Cas2 is a bacterial CRISPR-associated endoribonuclease. The site considered here combines a largely nonpolar face of its β-sheet with a neighbouring helical stretch, and has charged residues at its edges.

Target sequence: MSYKIMRVAVFFDLPTNTRAERRAATQFRKFLLDDGFDMLQYSVYTRLCPNRDVAEKHMMRVQRNAPDSGSVRLLYLTEHQFANMYVIAGEKTIQERSIPTTQLAFF

Starting sequence of the 80-residue minibinder: SDDDDEEEEEEAKRVGKKFKRGMTKTAKDLAKESPEQAELFAEFMLTIVSGLAKNQLNPKIANALKNAAKEVLKEVEAKQ

In the starting design, binder helix 2 lies across target strand residues that include F11 and L75, while helix 1 meets target L77 and Q81. Binder E33 and E43 form salt bridges with target R52 and R73, respectively. All structures and binding effects described here come from computation, not experiment. Each trial mutates the current lead, the best binder so far.

## Trial 1: Q56E

Q56E adds a negative charge to a binder loop, where glutamine only grazes target G90. The expectation is that binding is essentially unchanged, so the starting design remains the current lead. The glutamate brushes target I99 and Q103, apparently finding no partner for its charge.

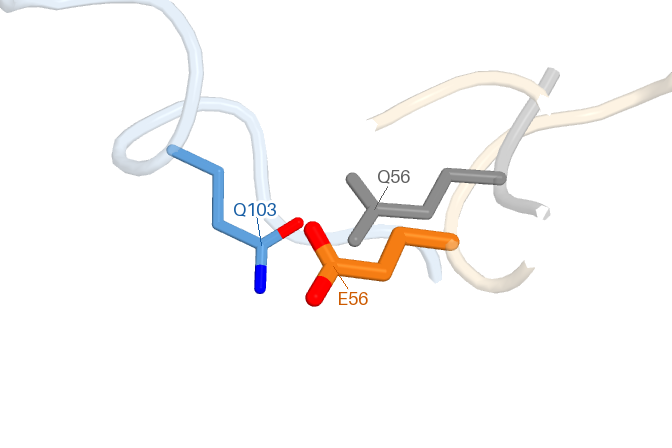
Q56E, with the old side chain in gray, the new one in orange and target Q103 in blue. Each close-up shows one of several predicted models, with close polar atoms joined by dashes; the text follows the consensus of the predictions, so the two can differ.

## Trial 2: F41A

F41A removes a helix 2 ring that rests against target L75, L77 and M85. The mutation appears inconsequential for predicted binding and is not kept. Alanine loses target L77, while binder F44 and I48 gain target F82 and Y86, respectively, which may compensate.

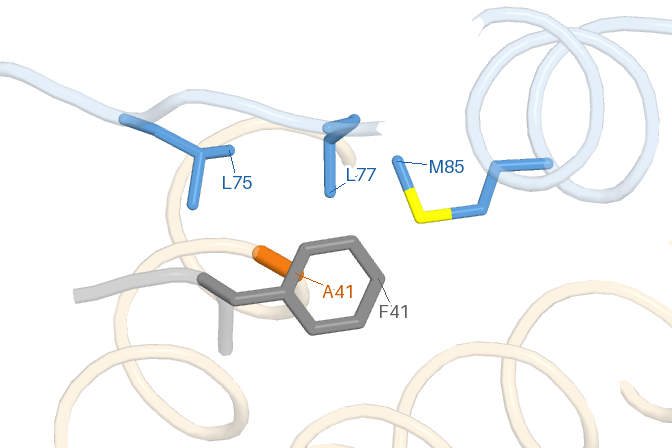
F41A with target L75, L77 and M85.

## Trial 3: F44H

F44H puts a polar ring in helix 2, where phenylalanine sits among target A9, F11, V44 and L75. According to the prediction, the binder becomes worse at holding the target, so phenylalanine stays. The variant cannot be placed reliably, but burying histidine's nitrogens among nonpolar side chains is plausibly costly.

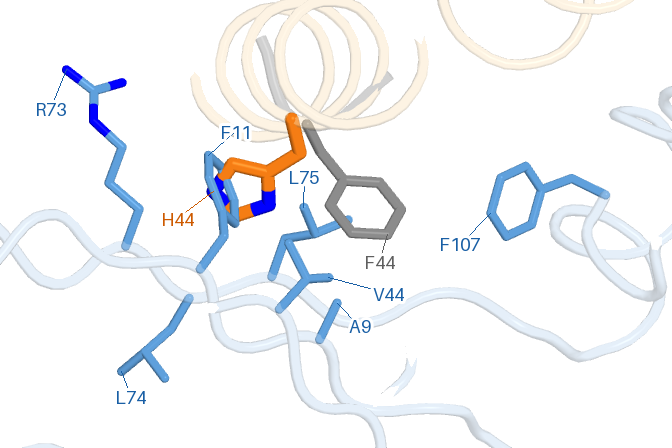
F44H laid onto the earlier design's pose, near target A9, F11, V44 and L75.

## Trial 4: F41L

F41L replaces the ring touching target L75, L77 and M85 with a smaller, aliphatic side chain. The resulting binder is predicted to stick better than the current lead, and takes its place. Leucine keeps the same partners, while binder Q37 gains a hydrogen bond to the backbone of target L74 and binder F44 reaches target F82. Leucine may let the helix settle more closely while still filling the space.

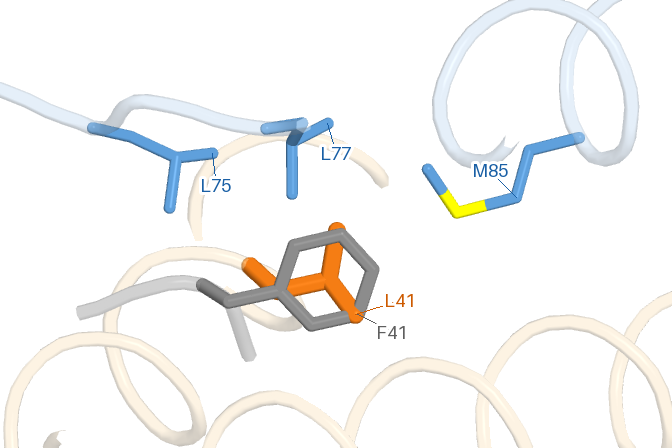
F41L with target L75, L77 and M85.

## Trial 5: L57K

L57K exchanges a loop leucine that contacts target T93 for lysine. The mutation is expected to strengthen binding and is carried forward with F41L. Lysine has no lasting target partner, and the hydrogen bond from binder Q37 disappears, so the contacts do not explain the gain. A charged side chain may simply suit a loop near solvent.

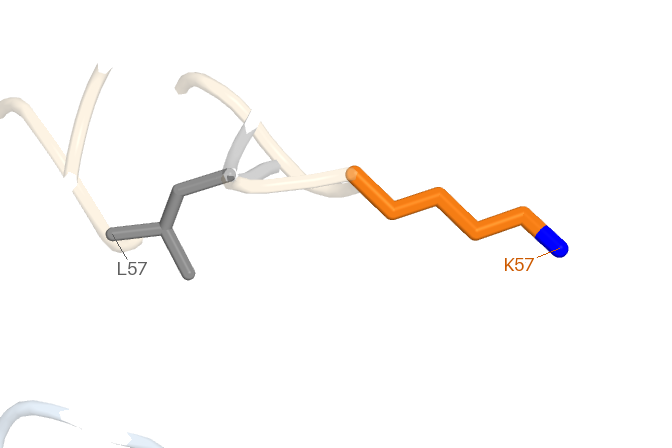
L57K, with the old binder laid onto the new pose and no target residue close enough to draw.

## Trial 6: L52Q

L52Q makes a helix 2 position polar; in the current lead, its leucine meets target A89. The change appears immaterial to modelled binding and is set aside. Glutamine skims target Q41, Y86 and G90, and binder K18 loses target I88. Neither lost contact seems essential.

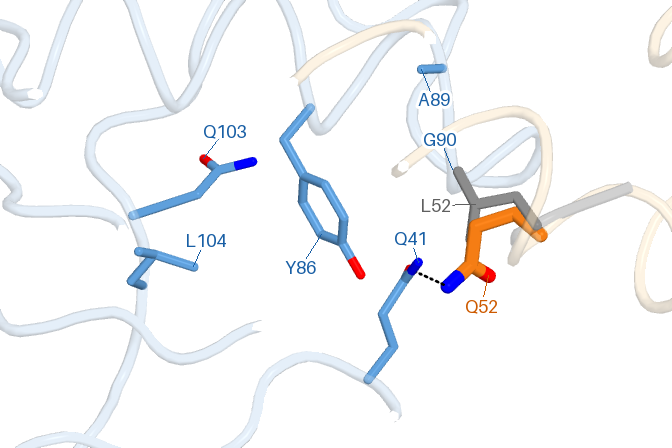
L52Q with target Q41, Y86, A89 and G90.

## Trial 7: F44M

F44M substitutes a flexible chain for the ring contacting target A9, F11, V44, L75 and F82. According to the prediction, the binder becomes far worse at holding the target, and the mutation is dropped. Methionine misses target V44 and F82, and binder E33 loses its salt bridge to target R52. Binder I48 picks up target V44, and binder L52 trades target A89 for F107. In this background, losing the ring seems to disturb the wider interface.

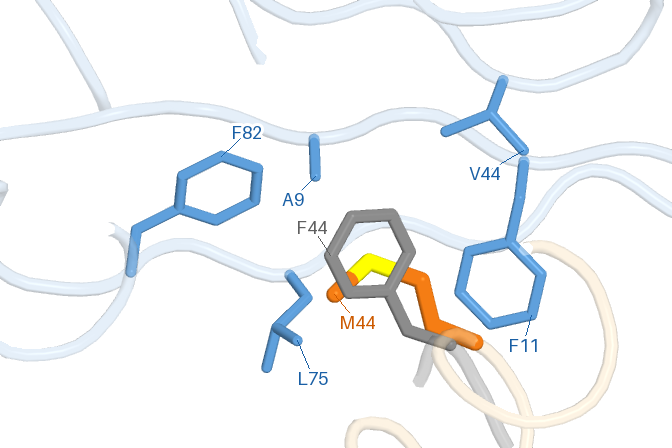
F44M with target A9, F11, V44, L75 and F82.

## Trial 8: G22V

G22V adds a side chain to helix 1, where glycine scarcely reaches target M85. The binder bearing it is predicted to stick far better, and becomes the current lead. Valine nestles against target N84, M85 and I88, although binder L30 and L41 lose their packing against target L77. It probably fills a gap, burying nonpolar surface that glycine cannot cover.

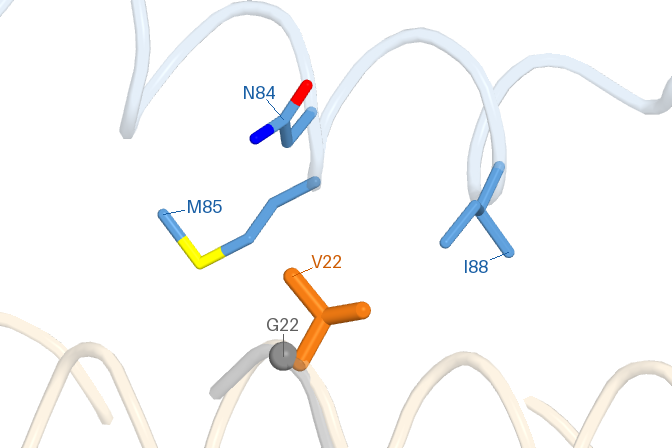
G22V with target N84, M85 and I88.

## Trial 9: F44W

F44W enlarges the ring that now contacts target A9, F11, L75 and F82. The expectation is that binding weakens greatly, so the current lead stands. Tryptophan keeps these partners and adds target V44 and T46, and binder Q37 gains hydrogen bonds to the target backbone. However, binder T26, E43 and I48 lose target M85, F11 and Y86, respectively. The larger ring may win its contacts by displacing other parts of the binder.

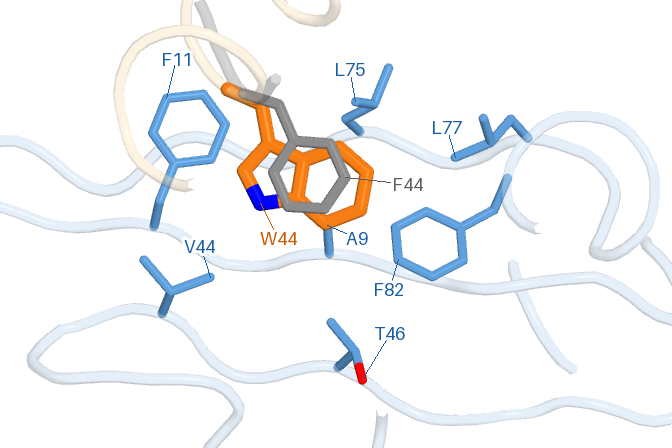
F44W with target A9, F11, V44, T46, L75 and F82.

## Trial 10: F19Y

F19Y adds a hydroxyl to a helix 1 ring lying against target M85 and I88. It appears highly detrimental to predicted binding and is discarded. Tyrosine retains those partners and adds target A89, so the contacts offer no explanation. One possibility is that the hydroxyl sheds water without gaining a hydrogen bond.

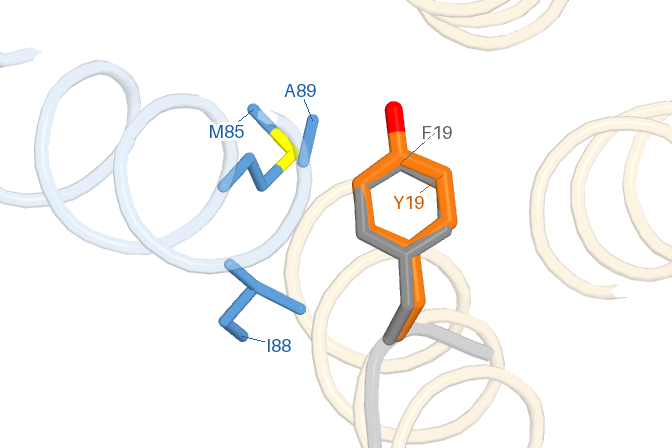
F19Y with target M85, I88 and A89.

## Trial 11: F19T

F19T replaces the same ring, beside target M85 and I88, with a small polar side chain. The prediction makes this binder far worse at holding the target, and phenylalanine is retained. Threonine reaches only target A89, and binder V22, M23 and T26 lose target N84, M85 and Q81, respectively. Despite gains elsewhere at target L77 and R73, helix 1 seems to need the ring to sit snugly.

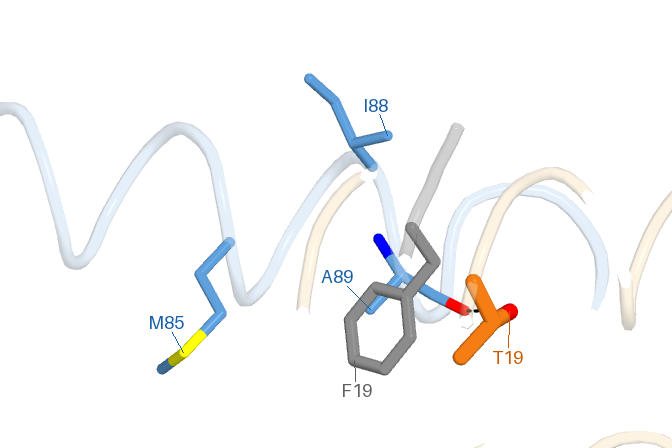
F19T with target M85, I88 and A89.

## Trial 12: K57E

K57E reverses the charge of a loop residue in slight contact with target E96. The variant is predicted to stick about as well as the current lead, which keeps its lysine. Glutamate only grazes target T93. This suggests that the earlier gain here comes from replacing leucine with a hydrophilic residue, whatever its charge.

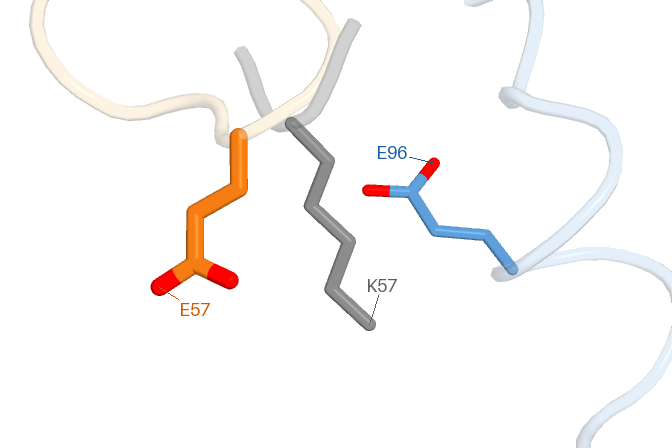
K57E with target E96.

## Trial 13: F44M

F44M is now made in a binder carrying G22V, where the ring contacts target A9, F11, L75 and F82. Binding is expected to stay about the same, and the mutation is not adopted. Methionine loses target A9, but binder L40 gains target L75 and binder I48 gains target V44 and F82. Only G22V separates this variant from that of trial 7, so a better anchored helix 1 may make methionine tolerable.

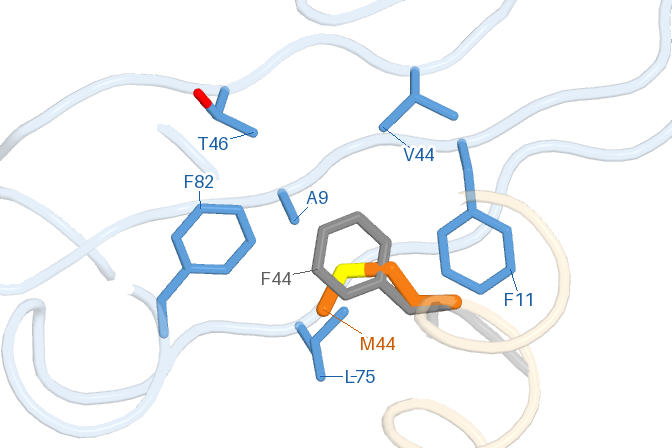
F44M with target A9, F11, V44, T46, L75 and F82.

## Trial 14: F44V

F44V puts a short, branched side chain in place of the ring touching target A9, F11, L75 and F82. It appears very damaging to computed binding and is rejected. Of those partners, only F11 remains. Valine is probably too short to span the patch, and new contacts from binder F19, Q37 and T47 do not make up for it.

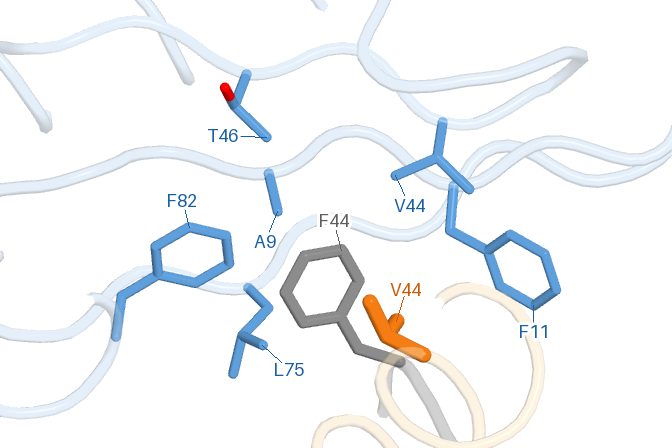
F44V with target A9, F11, L75 and F82.

## Trial 15: Q56N

Q56N shortens a loop side chain that lightly touches target E91 and E96. According to the prediction, the binder is no better or worse at holding the target, so glutamine stays. Asparagine makes no persistent target contact. Together with Q56E, this suggests that the position contributes little.

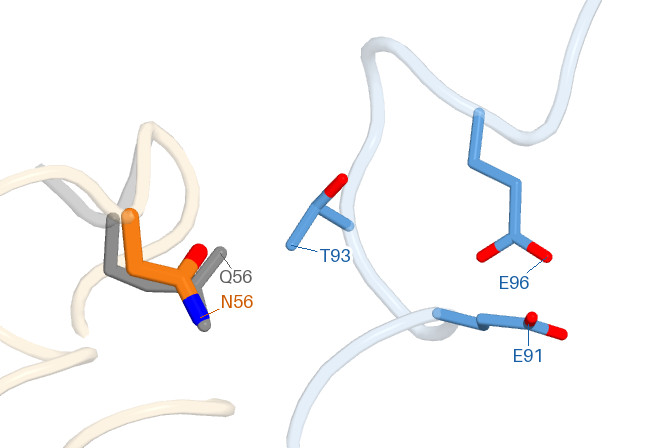
Q56N with target E91, T93 and E96.

## Trial 16: L41I

L41I moves the branch point of the helix 2 side chain seated on target L75 and M85. This binder is predicted to stick far worse than the current lead and is not kept. Isoleucine hardly reaches target L75, and the binder shifts, gaining hydrogen bonds to target Y76 while its F19, V22 and T26 lose target M85, N84 and Q81, respectively. Since alanine and phenylalanine are tolerated in earlier trials, branching next to the backbone is a likelier cause than size.

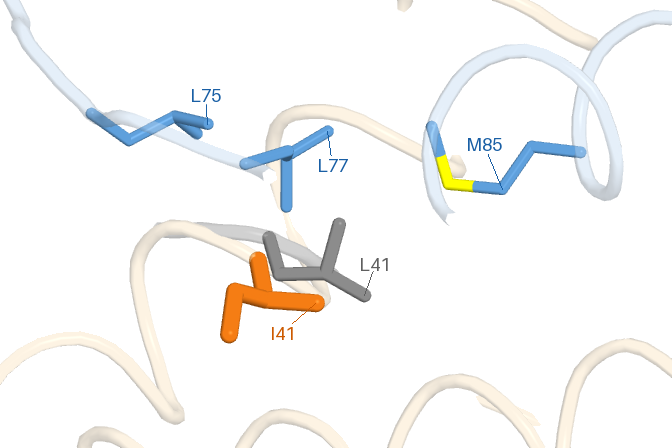
L41I with target L75, L77 and M85.

## Trial 17: K18R

K18R preserves the positive charge of a helix 1 residue that leans on target I88. The expectation is that binding is essentially unchanged, and lysine remains. Arginine keeps that contact and adds a salt bridge to target E91. Such a bridge may yield little where water competes for both charges.

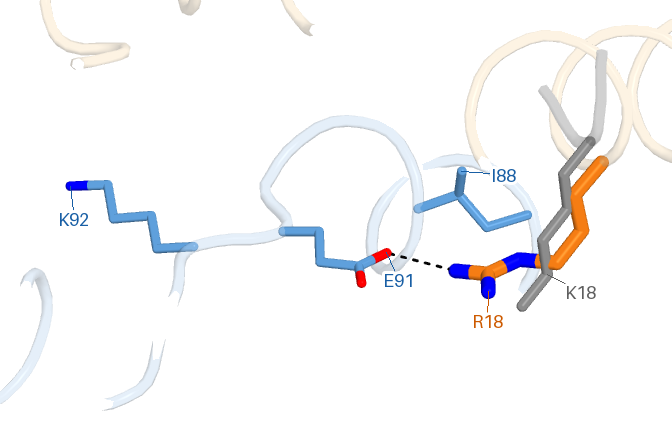
K18R with target I88, E91 and K92.

## Trial 18: L30R

L30R introduces a long, charged side chain into helix 1, where leucine loosely borders target L75, Y76, L77 and Q81. It appears strongly detrimental to predicted binding, so leucine stays. No dependable arrangement of the complex emerges. Arginine may lack both room and a compensating charge in these mostly nonpolar surroundings.

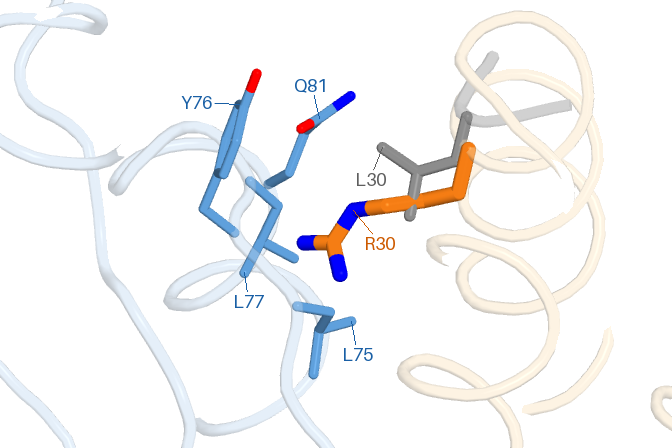
L30R laid onto the earlier design's pose, with target L75, Y76, L77 and Q81.

## Trial 19: T26W

T26W places a large ring in helix 1, where threonine meets target Q81 and M85. According to the prediction, the binder becomes far worse at holding the target, and the mutation is dropped. Tryptophan contacts target N84 and M85 and hydrogen-bonds to the backbone of target Q81. The binder shifts and gains contacts with target Y76, but its F19, V22 and E33 lose target M85, N84 and R52, respectively. The added bulk probably levers helix 1 out of position.

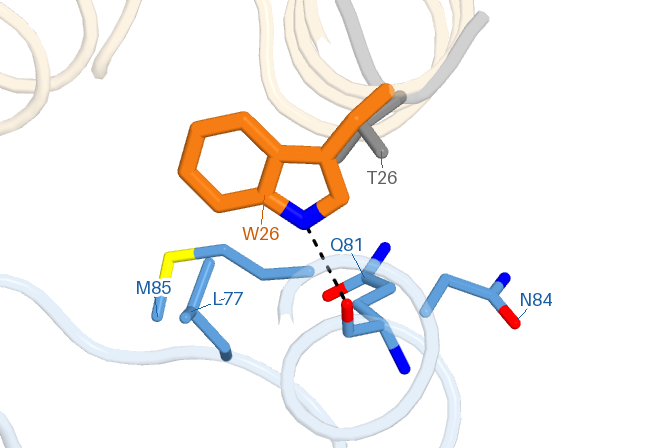
T26W, with the old binder laid onto the new pose, beside target L77, Q81, N84 and M85.

## The final design and the target's preferences

The best design carries F41L, L57K and G22V. It is predicted to bind far better than the starting design, and its interface is modelled with confidence.

Final sequence: SDDDDEEEEEEAKRVGKKFKRVMTKTAKDLAKESPEQAELLAEFMLTIVSGLAKNQKNPKIANALKNAAKEVLKEVEAKQ

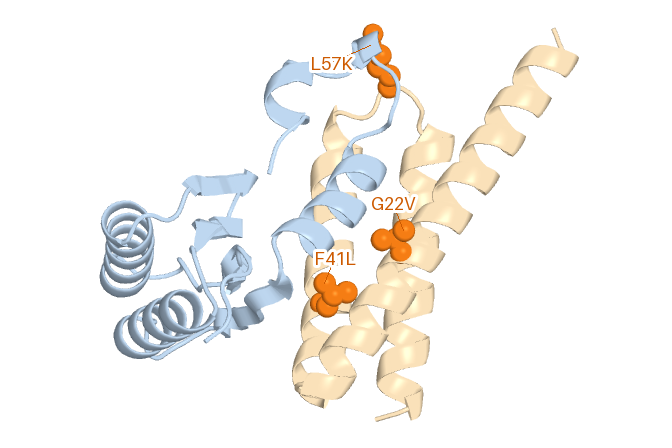
The final complex, with the target in pale blue, the binder in pale orange and the side chains that differ from the start as orange spheres.

The predictions favor a binder that covers both the target's sheet and its helical stretch with closely fitted nonpolar side chains. On binder helix 2, this means phenylalanine at position 44, against target A9, F11, L75 and F82, and leucine at 41, between target L75 and M85. On helix 1, it means phenylalanine at 19 and valine at 22 over target M85 and I88, with a compact residue such as threonine at 26. Binder M23, M45, I48 and L65 extend the nonpolar surface, and binder E33 and E43 keep their salt bridges, although no trial tests these positions directly. Binder loop position 57 favors a charged residue of either sign, while positions 18, 52 and 56 tolerate the polar replacements tried.

The predictions disfavor histidine, valine or tryptophan at binder position 44, where methionine is tolerated only alongside G22V. They also disfavor isoleucine at 41, tyrosine or threonine at 19, tryptophan at 26 and arginine at 30. On this target, they reward filling a nonpolar gap, but not extra contacts or hydrogen bonds that come at the expense of the packing around target F11 and M85.